User: The target is a DUF3038 domain-containing protein from Cyanobacteriota.

Target sequence: MLSEQDLQELESTLLPALERHHLRLLAHSLRCLQQAAQGSTAMPAQEGLMTWAQQQPNLAVDPTFIPVLVEQLAKAAVQLEAIGVDAGKAPLALEISDLVRWGQQQADQRIGDTLKPPEH

Starting binder sequence: SLREEARRMIEELKAAVDSLLNRTGASEEVRRYAEDLIRALREAFARGEYEEVIYAVKFHSVAIAIEVYFPAQ

Structures and outcomes alike are computed from modelled interfaces, not measured.

In the first trial, what does tyrosine in place of the binder's Ala56 do?

Advisor: It is predicted to improve binding. Ala56, on the third helix, has no steady contact with the target, whereas the tyrosine ring reaches the target's Leu18 and His22, probably covering surface that a methyl group leaves open. The binder's Phe59 loses touch with target Leu25, but this design becomes the baseline.

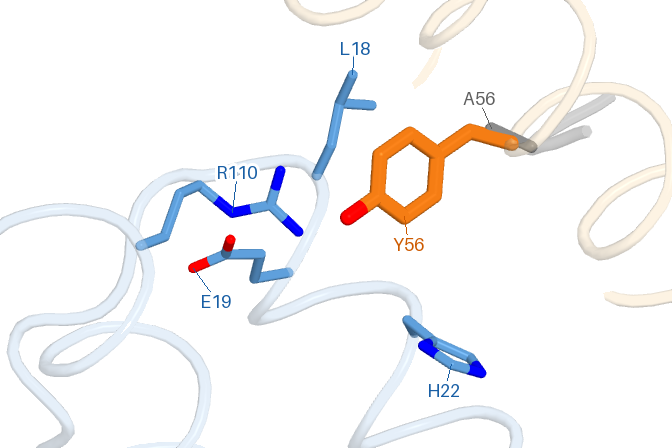
Tyrosine in place of Ala56 near target Leu18 and His22, with the old side chain gray, the new one orange and target residues blue. Here and below, any dashes link polar atoms that lie close in one sampled model; the text follows the consensus of the predictions, so the two can differ.

User: What about glutamate in place of Arg3, with methionine in place of Glu67?

Advisor: The pair is predicted to impair binding, so the baseline stays. Position 3, on the first helix, makes no steady contact either way. Glu67, on the third, forms a salt bridge with the target's Arg24 and a hydrogen bond with its His28. Methionine merely rests against Arg24, so the lost polar bonds are the likelier cause.

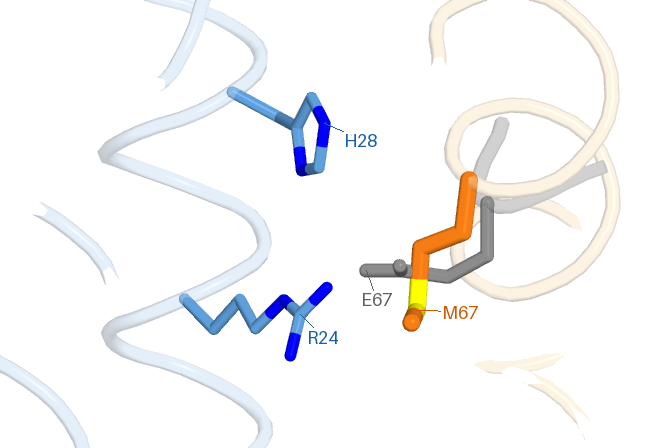
Methionine in place of Glu67, with target Arg24 and His28.

User: And leucine in place of Phe70?

Advisor: Predicted binding is about the same, and Phe70 stays. From the binder's tail, its ring touches the target's Met1, Trp52, Leu59 and Leu69. Leucine keeps Met1 and Leu69 and adds a backbone hydrogen bond with target His28, which may offset its shorter reach.

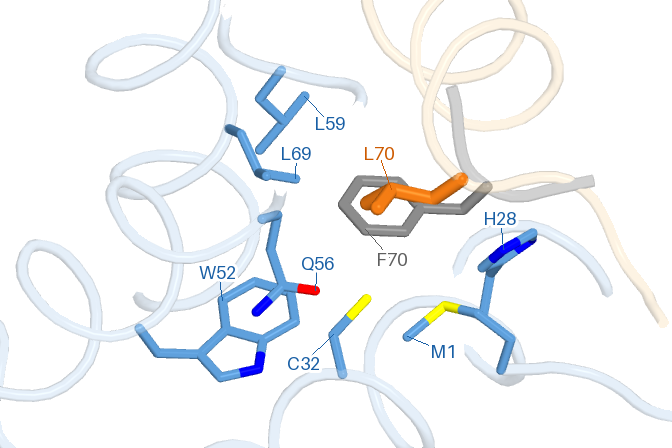
Leucine in place of Phe70, with target Met1, His28, Trp52, Leu59 and Leu69.

User: How does arginine in place of Glu29 fare?

Advisor: It leaves predicted binding essentially unchanged and is not kept. Glu29, on the second helix, only grazes the target's Leu7. Arginine leans on that leucine and forms a salt bridge with target Glu4, but such pairs often gain little when they must compete with water.

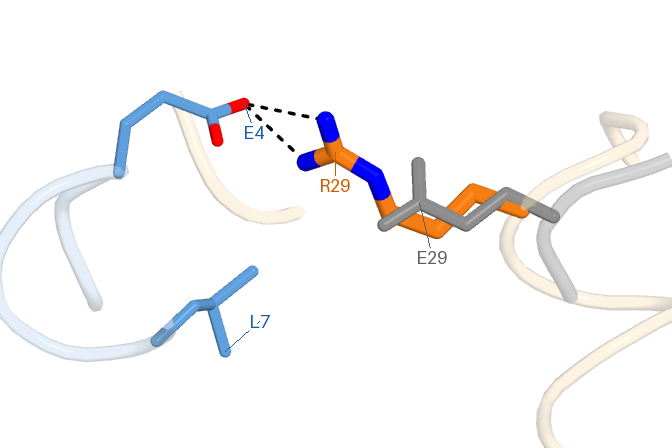
Arginine in place of Glu29, with target Glu4 and Leu7.

User: What happens with asparagine in place of Arg47?

Advisor: No real change in binding is predicted, and the baseline stands. Neither side chain at this second-helix position makes steady contact with the target.

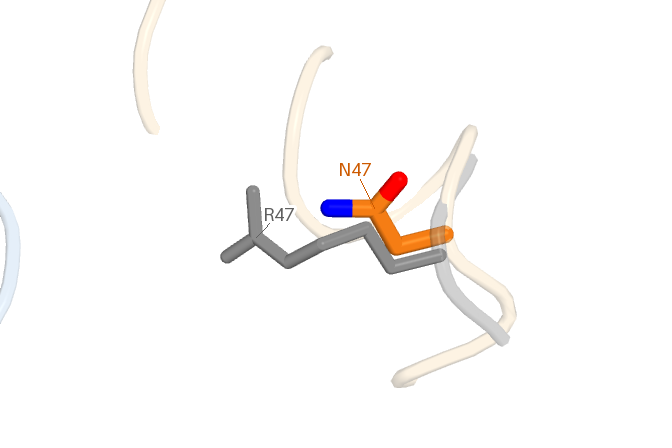
Asparagine in place of Arg47, with no target residue close enough to be drawn.

User: And methionine in place of Val62?

Advisor: This is predicted to be roughly neutral, so valine remains. Both side chains reach from the third helix to the target's Phe65, Val68 and Gln72, suggesting that valine already supplies enough nonpolar surface.

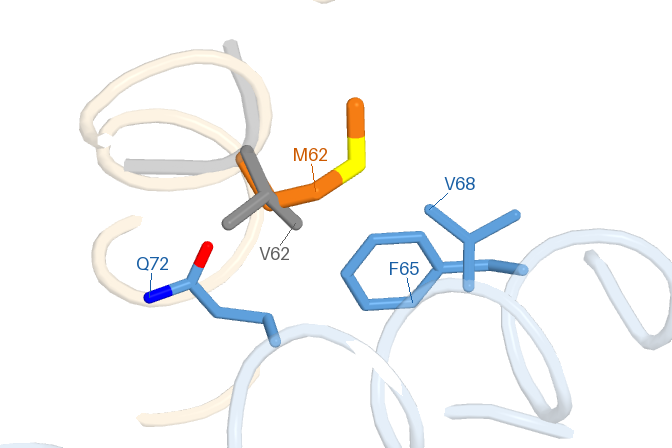
Methionine in place of Val62, with target Phe65, Val68 and Gln72.

User: The next trial has methionine in place of Ala44 and isoleucine in place of Glu67. What follows?

Advisor: Together they are predicted to impair binding severely, and both are dropped. Met44, on the second helix, makes fuller contact with the target's Leu18 than alanine does. Ile67 touches target His28 but offers neither a hydrogen bond to it nor a charge for Arg24. The binder's His60 also loses hydrogen bonds to the target's backbone. Either substitution could contribute.

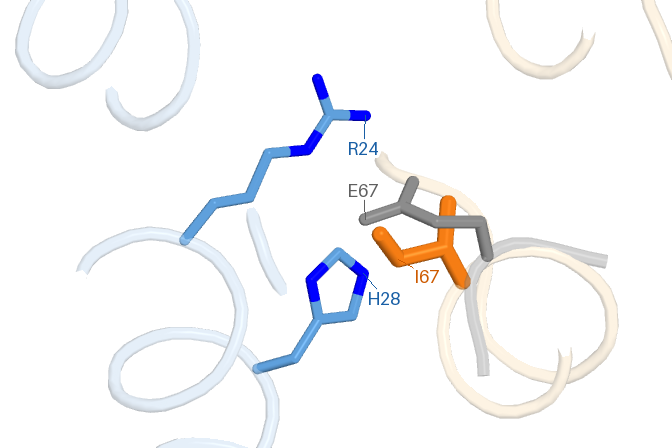
Isoleucine in place of Glu67, with target Arg24 and His28.

User: What about isoleucine in place of Phe59, with leucine in place of Ala63?

Advisor: These are predicted to improve binding greatly, and they enter the baseline. Both lie on the third helix. Ile59 keeps phenylalanine's contact with the target's His22 and adds Leu25. Leu63 extends beyond alanine's contact with Leu25 to the target's His21 and Arg24. A closer nonpolar fit plausibly outweighs the backbone hydrogen bonds that the binder's His60 gives up, though neither substitution can be credited alone.

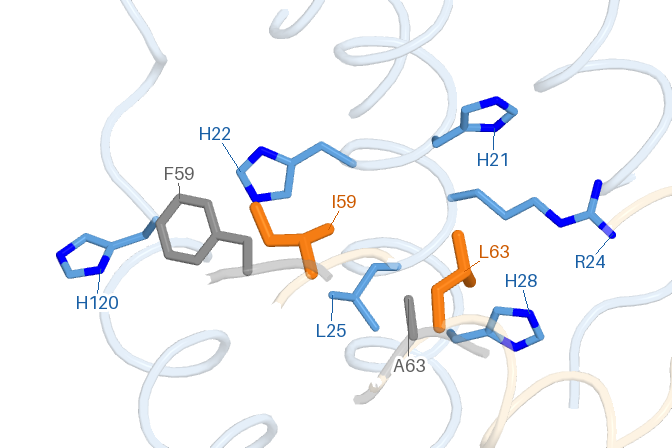
Isoleucine in place of Phe59 and leucine in place of Ala63, with target His21, His22, Arg24 and Leu25.

User: And tryptophan in place of Tyr33, with lysine in place of Tyr69?

Advisor: The combination is predicted to impair binding heavily and is set aside. On the second helix, Trp33 keeps tyrosine's hydrogen bond to the target's His21 but leaves Arg24. At the end of the third, Lys69 keeps tyrosine's partners and turns a hydrogen bond with target Asp62 into a salt bridge. Lysine may cover target Leu59 and Phe65 less well than a ring, but the contacts do not settle the cause.

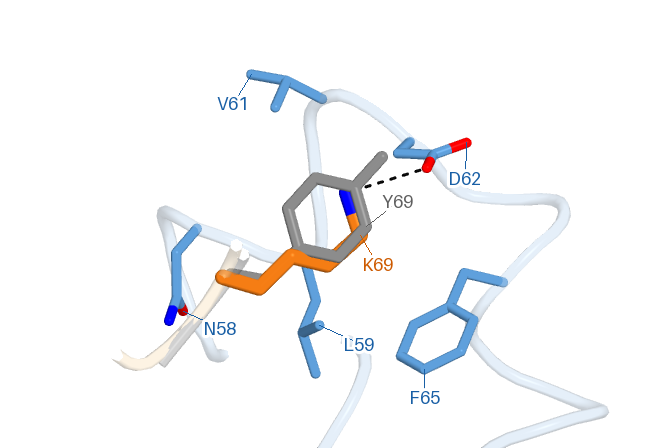
Lysine in place of Tyr69, with target Asn58, Leu59, Asp62 and Phe65.

User: How about glutamate in place of Ala40, with valine in place of Phe70?

Advisor: They are predicted to impair binding sharply, leaving the baseline as it is. Glu40, on the second helix, trades contact with the target's Leu18 for a hydrogen bond to His21. Val70 retains only target Met1, losing Trp52, Gln56, Leu59 and Leu69. Leucine is tolerated here, so valine may simply be too short, although Glu40 could share the blame.

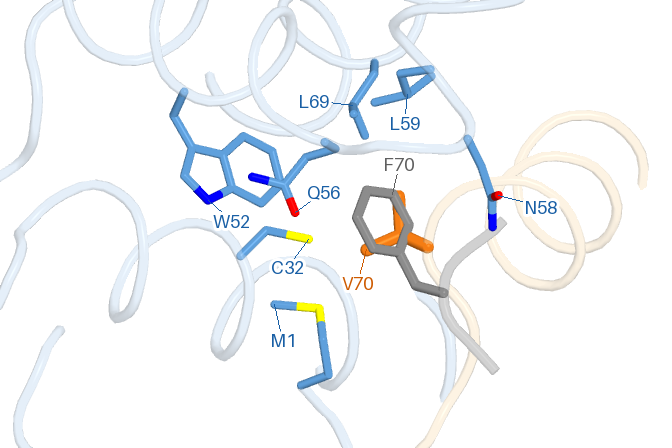
Valine in place of Phe70, with target Met1, Trp52, Gln56, Leu59 and Leu69.

User: What does aspartate in place of Glu67 do?

Advisor: It is predicted to impair binding greatly, so glutamate stays. Aspartate keeps the salt bridge to the target's Arg24 and the hydrogen bond to His28, so these do not explain the drop. Elsewhere, the binder's Tyr55 and Tyr56 leave target His22, and Ile59 leaves Leu25. The shorter side chain may shift how the helix sits.

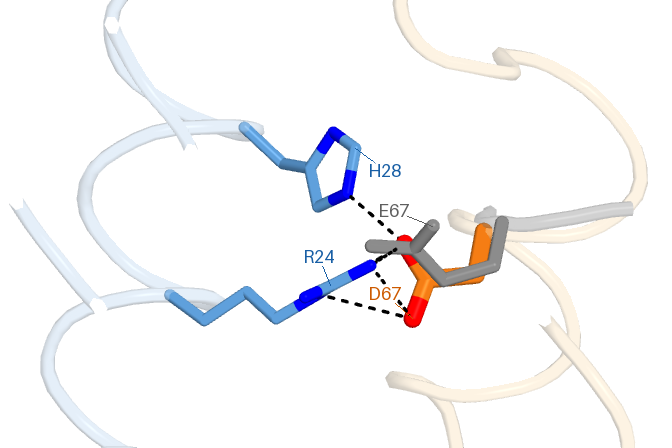
Aspartate in place of Glu67, with target Arg24 and His28.

User: And leucine in place of His60, together with aspartate in place of Glu67?

Advisor: This pair is predicted to improve binding, and both join the baseline. His60, on the third helix, touches only the target's His21, while leucine nestles against His21, His22 and Leu25. Asp67 retains the bonds to Arg24 and His28. Since aspartate alone does poorly, the gain points to Leu60, probably through better nonpolar packing. The binder's Tyr33 also moves from target His21 to Glu11, which forms a salt bridge with binder Arg32.

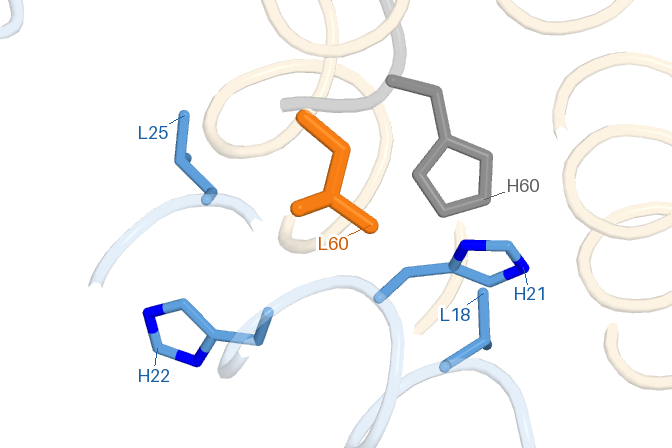
Leucine in place of His60, with target His21, His22 and Leu25.

User: What about tyrosine in place of Asp36?

Advisor: It is predicted to impair binding markedly and is not adopted. Asp36, on the second helix, only brushes the target's His21. Tyrosine lies against it and hydrogen-bonds to target Arg20, but the binder's Arg32 and Tyr33 lose their bonds to target Glu11. The bulky ring may displace this helix.

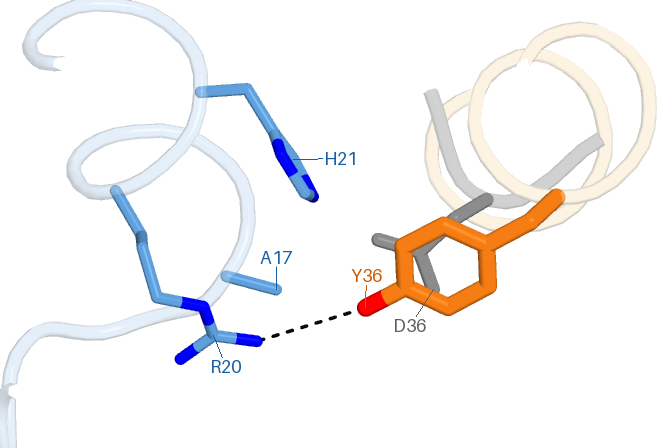
Tyrosine in place of Asp36, with target Arg20 and His21.

User: And phenylalanine in place of Leu63, with methionine in place of Ala65?

Advisor: These are predicted to impair binding badly, so the baseline holds. Phe63 keeps the target's His21 and Leu25 but loses Arg24. Met65, also on the third helix, meets only target Phe65, as alanine does. The binder's bonds to target Glu11 disappear too. Crowding at either position is a possible cause.

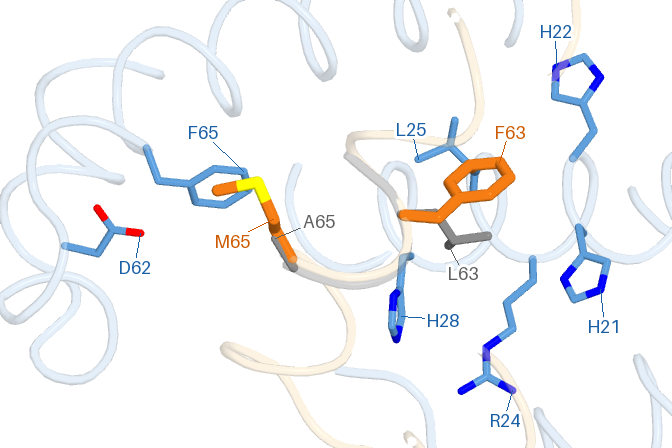
Phenylalanine in place of Leu63 and methionine in place of Ala65, with target His21, Arg24, Leu25 and Phe65.

User: How does glycine in place of Ala40 fare with glutamate in place of Leu60?

Advisor: The two are predicted to impair binding steeply, and neither is kept. Gly40 loses the target's Leu18, and glycine tends to destabilize helices. Glu60 only skims target Leu18 and His21, giving up leucine's fit against His22 and Leu25. A charge probably suits this partly nonpolar patch poorly.

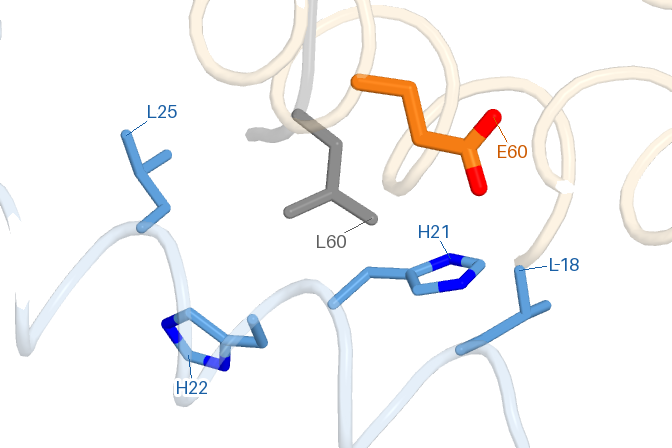
Glutamate in place of Leu60, with target Leu18, His21, His22 and Leu25.

User: What about tryptophan in place of Tyr69?

Advisor: Predicted binding hardly moves, and tyrosine stays. Tryptophan keeps the backbone hydrogen bond with the target's Asn58 and the contacts with Leu59, Asp62 and Phe65. It adds Val61 but loses the hydrogen bond to Asp62, suggesting that either ring can serve.

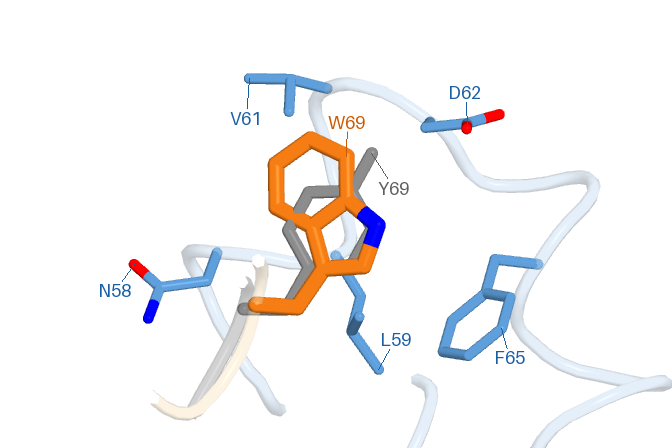
Tryptophan in place of Tyr69, with target Asn58, Leu59, Val61, Asp62 and Phe65.

User: And alanine in place of Leu60, with tyrosine in place of Ala65?

Advisor: This is predicted to impair binding, so both are discarded. Ala60 loses all of leucine's contacts with the target's His21, His22 and Leu25, while Tyr65 finds no partner beyond target Phe65. The gap at position 60 is a likely contributor.

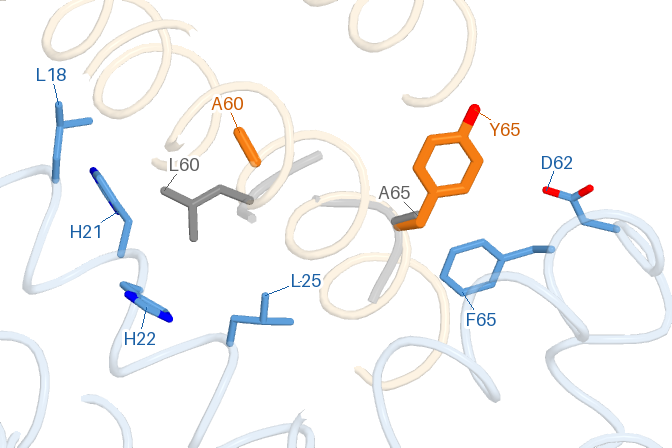
Alanine in place of Leu60 and tyrosine in place of Ala65, with target His21, His22, Leu25 and Phe65.

User: What follows from phenylalanine in place of Ala65, with threonine in place of Asp67?

Advisor: They are predicted to impair binding, and the baseline is retained. The new ring meets only the target's Phe65, which alanine already reaches. Threonine preserves the hydrogen bond to target His28 but cannot form the salt bridge with Arg24, a plausible part of the cost.

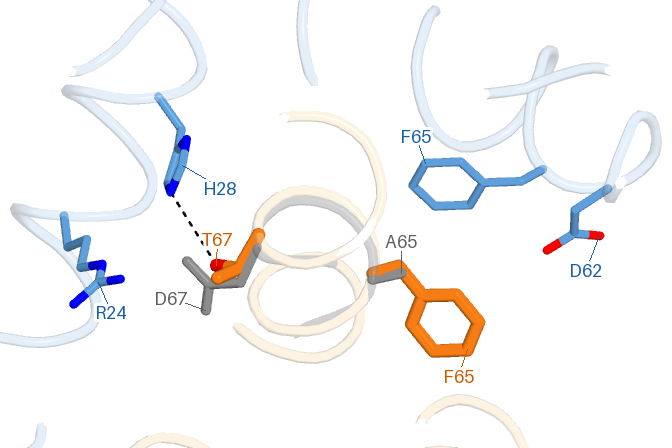
Phenylalanine in place of Ala65 and threonine in place of Asp67, with target Arg24, His28 and Phe65.

User: And leucine in place of Arg23, with glycine in place of Leu41?

Advisor: That pairing is predicted to impair binding strongly and is not carried forward. Arg23, on the first helix, scarcely reaches the target's Asp62, whereas leucine contacts both Val61 and Asp62. Gly41, however, all but loses target Leu18 and may weaken the second helix, which could outweigh that gain.

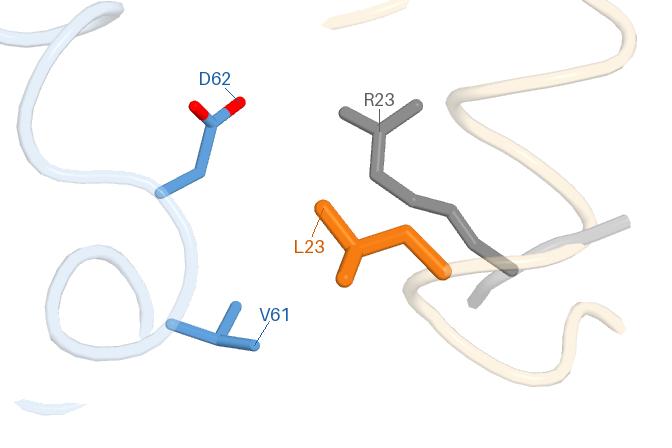
Leucine in place of Arg23, with target Val61 and Asp62.

User: Which design is best overall, and what does this target want from a binder?

Advisor: The best carries Tyr56, Ile59, Leu60, Leu63 and Asp67. It is predicted to bind far better than the starting design, with a confidently modelled interface.

Final binder sequence: SLREEARRMIEELKAAVDSLLNRTGASEEVRRYAEDLIRALREAFARGEYEEVIYYVKILSVLIAIDVYFPAQ

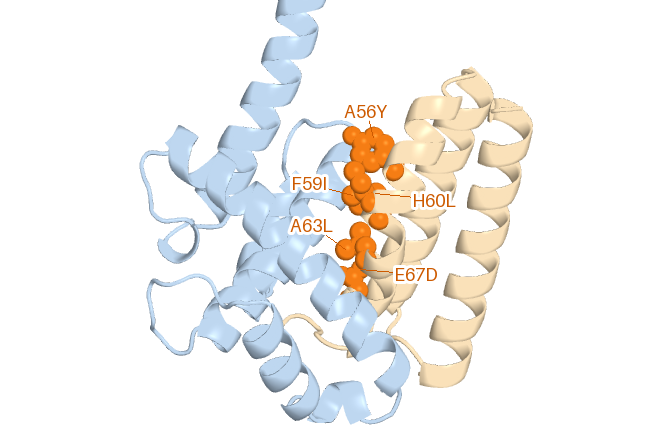
The whole final complex, with the target pale blue, the binder pale orange and side chains that differ from the start as orange spheres.

The predictions favor a third helix that covers the target's Leu18, His21, His22 and Leu25, using tyrosine at binder position 56 and branched nonpolar side chains at 59, 60 and 63. They favor an acid at 67 facing target Arg24 and His28, though aspartate does well only alongside Leu60. Further along, they favor an aromatic ring at 69 against target Leu59 and Phe65, and phenylalanine or leucine at 70 reaching target Met1 and Leu69. Valine suffices at 62, and Ala40 and Leu41 supply nonpolar contact with target Leu18.

Tyrosine at 36 is disfavored. So, on evidence from paired substitutions only, are glycine at 40 or 41, glutamate at 40, alanine or glutamate at 60, phenylalanine at 63, bulk at 65, an uncharged residue at 67, lysine at 69 and valine at 70. An extra salt bridge at position 29 brings no predicted gain, and the improvements come with better nonpolar coverage around the target's His22 and Leu25.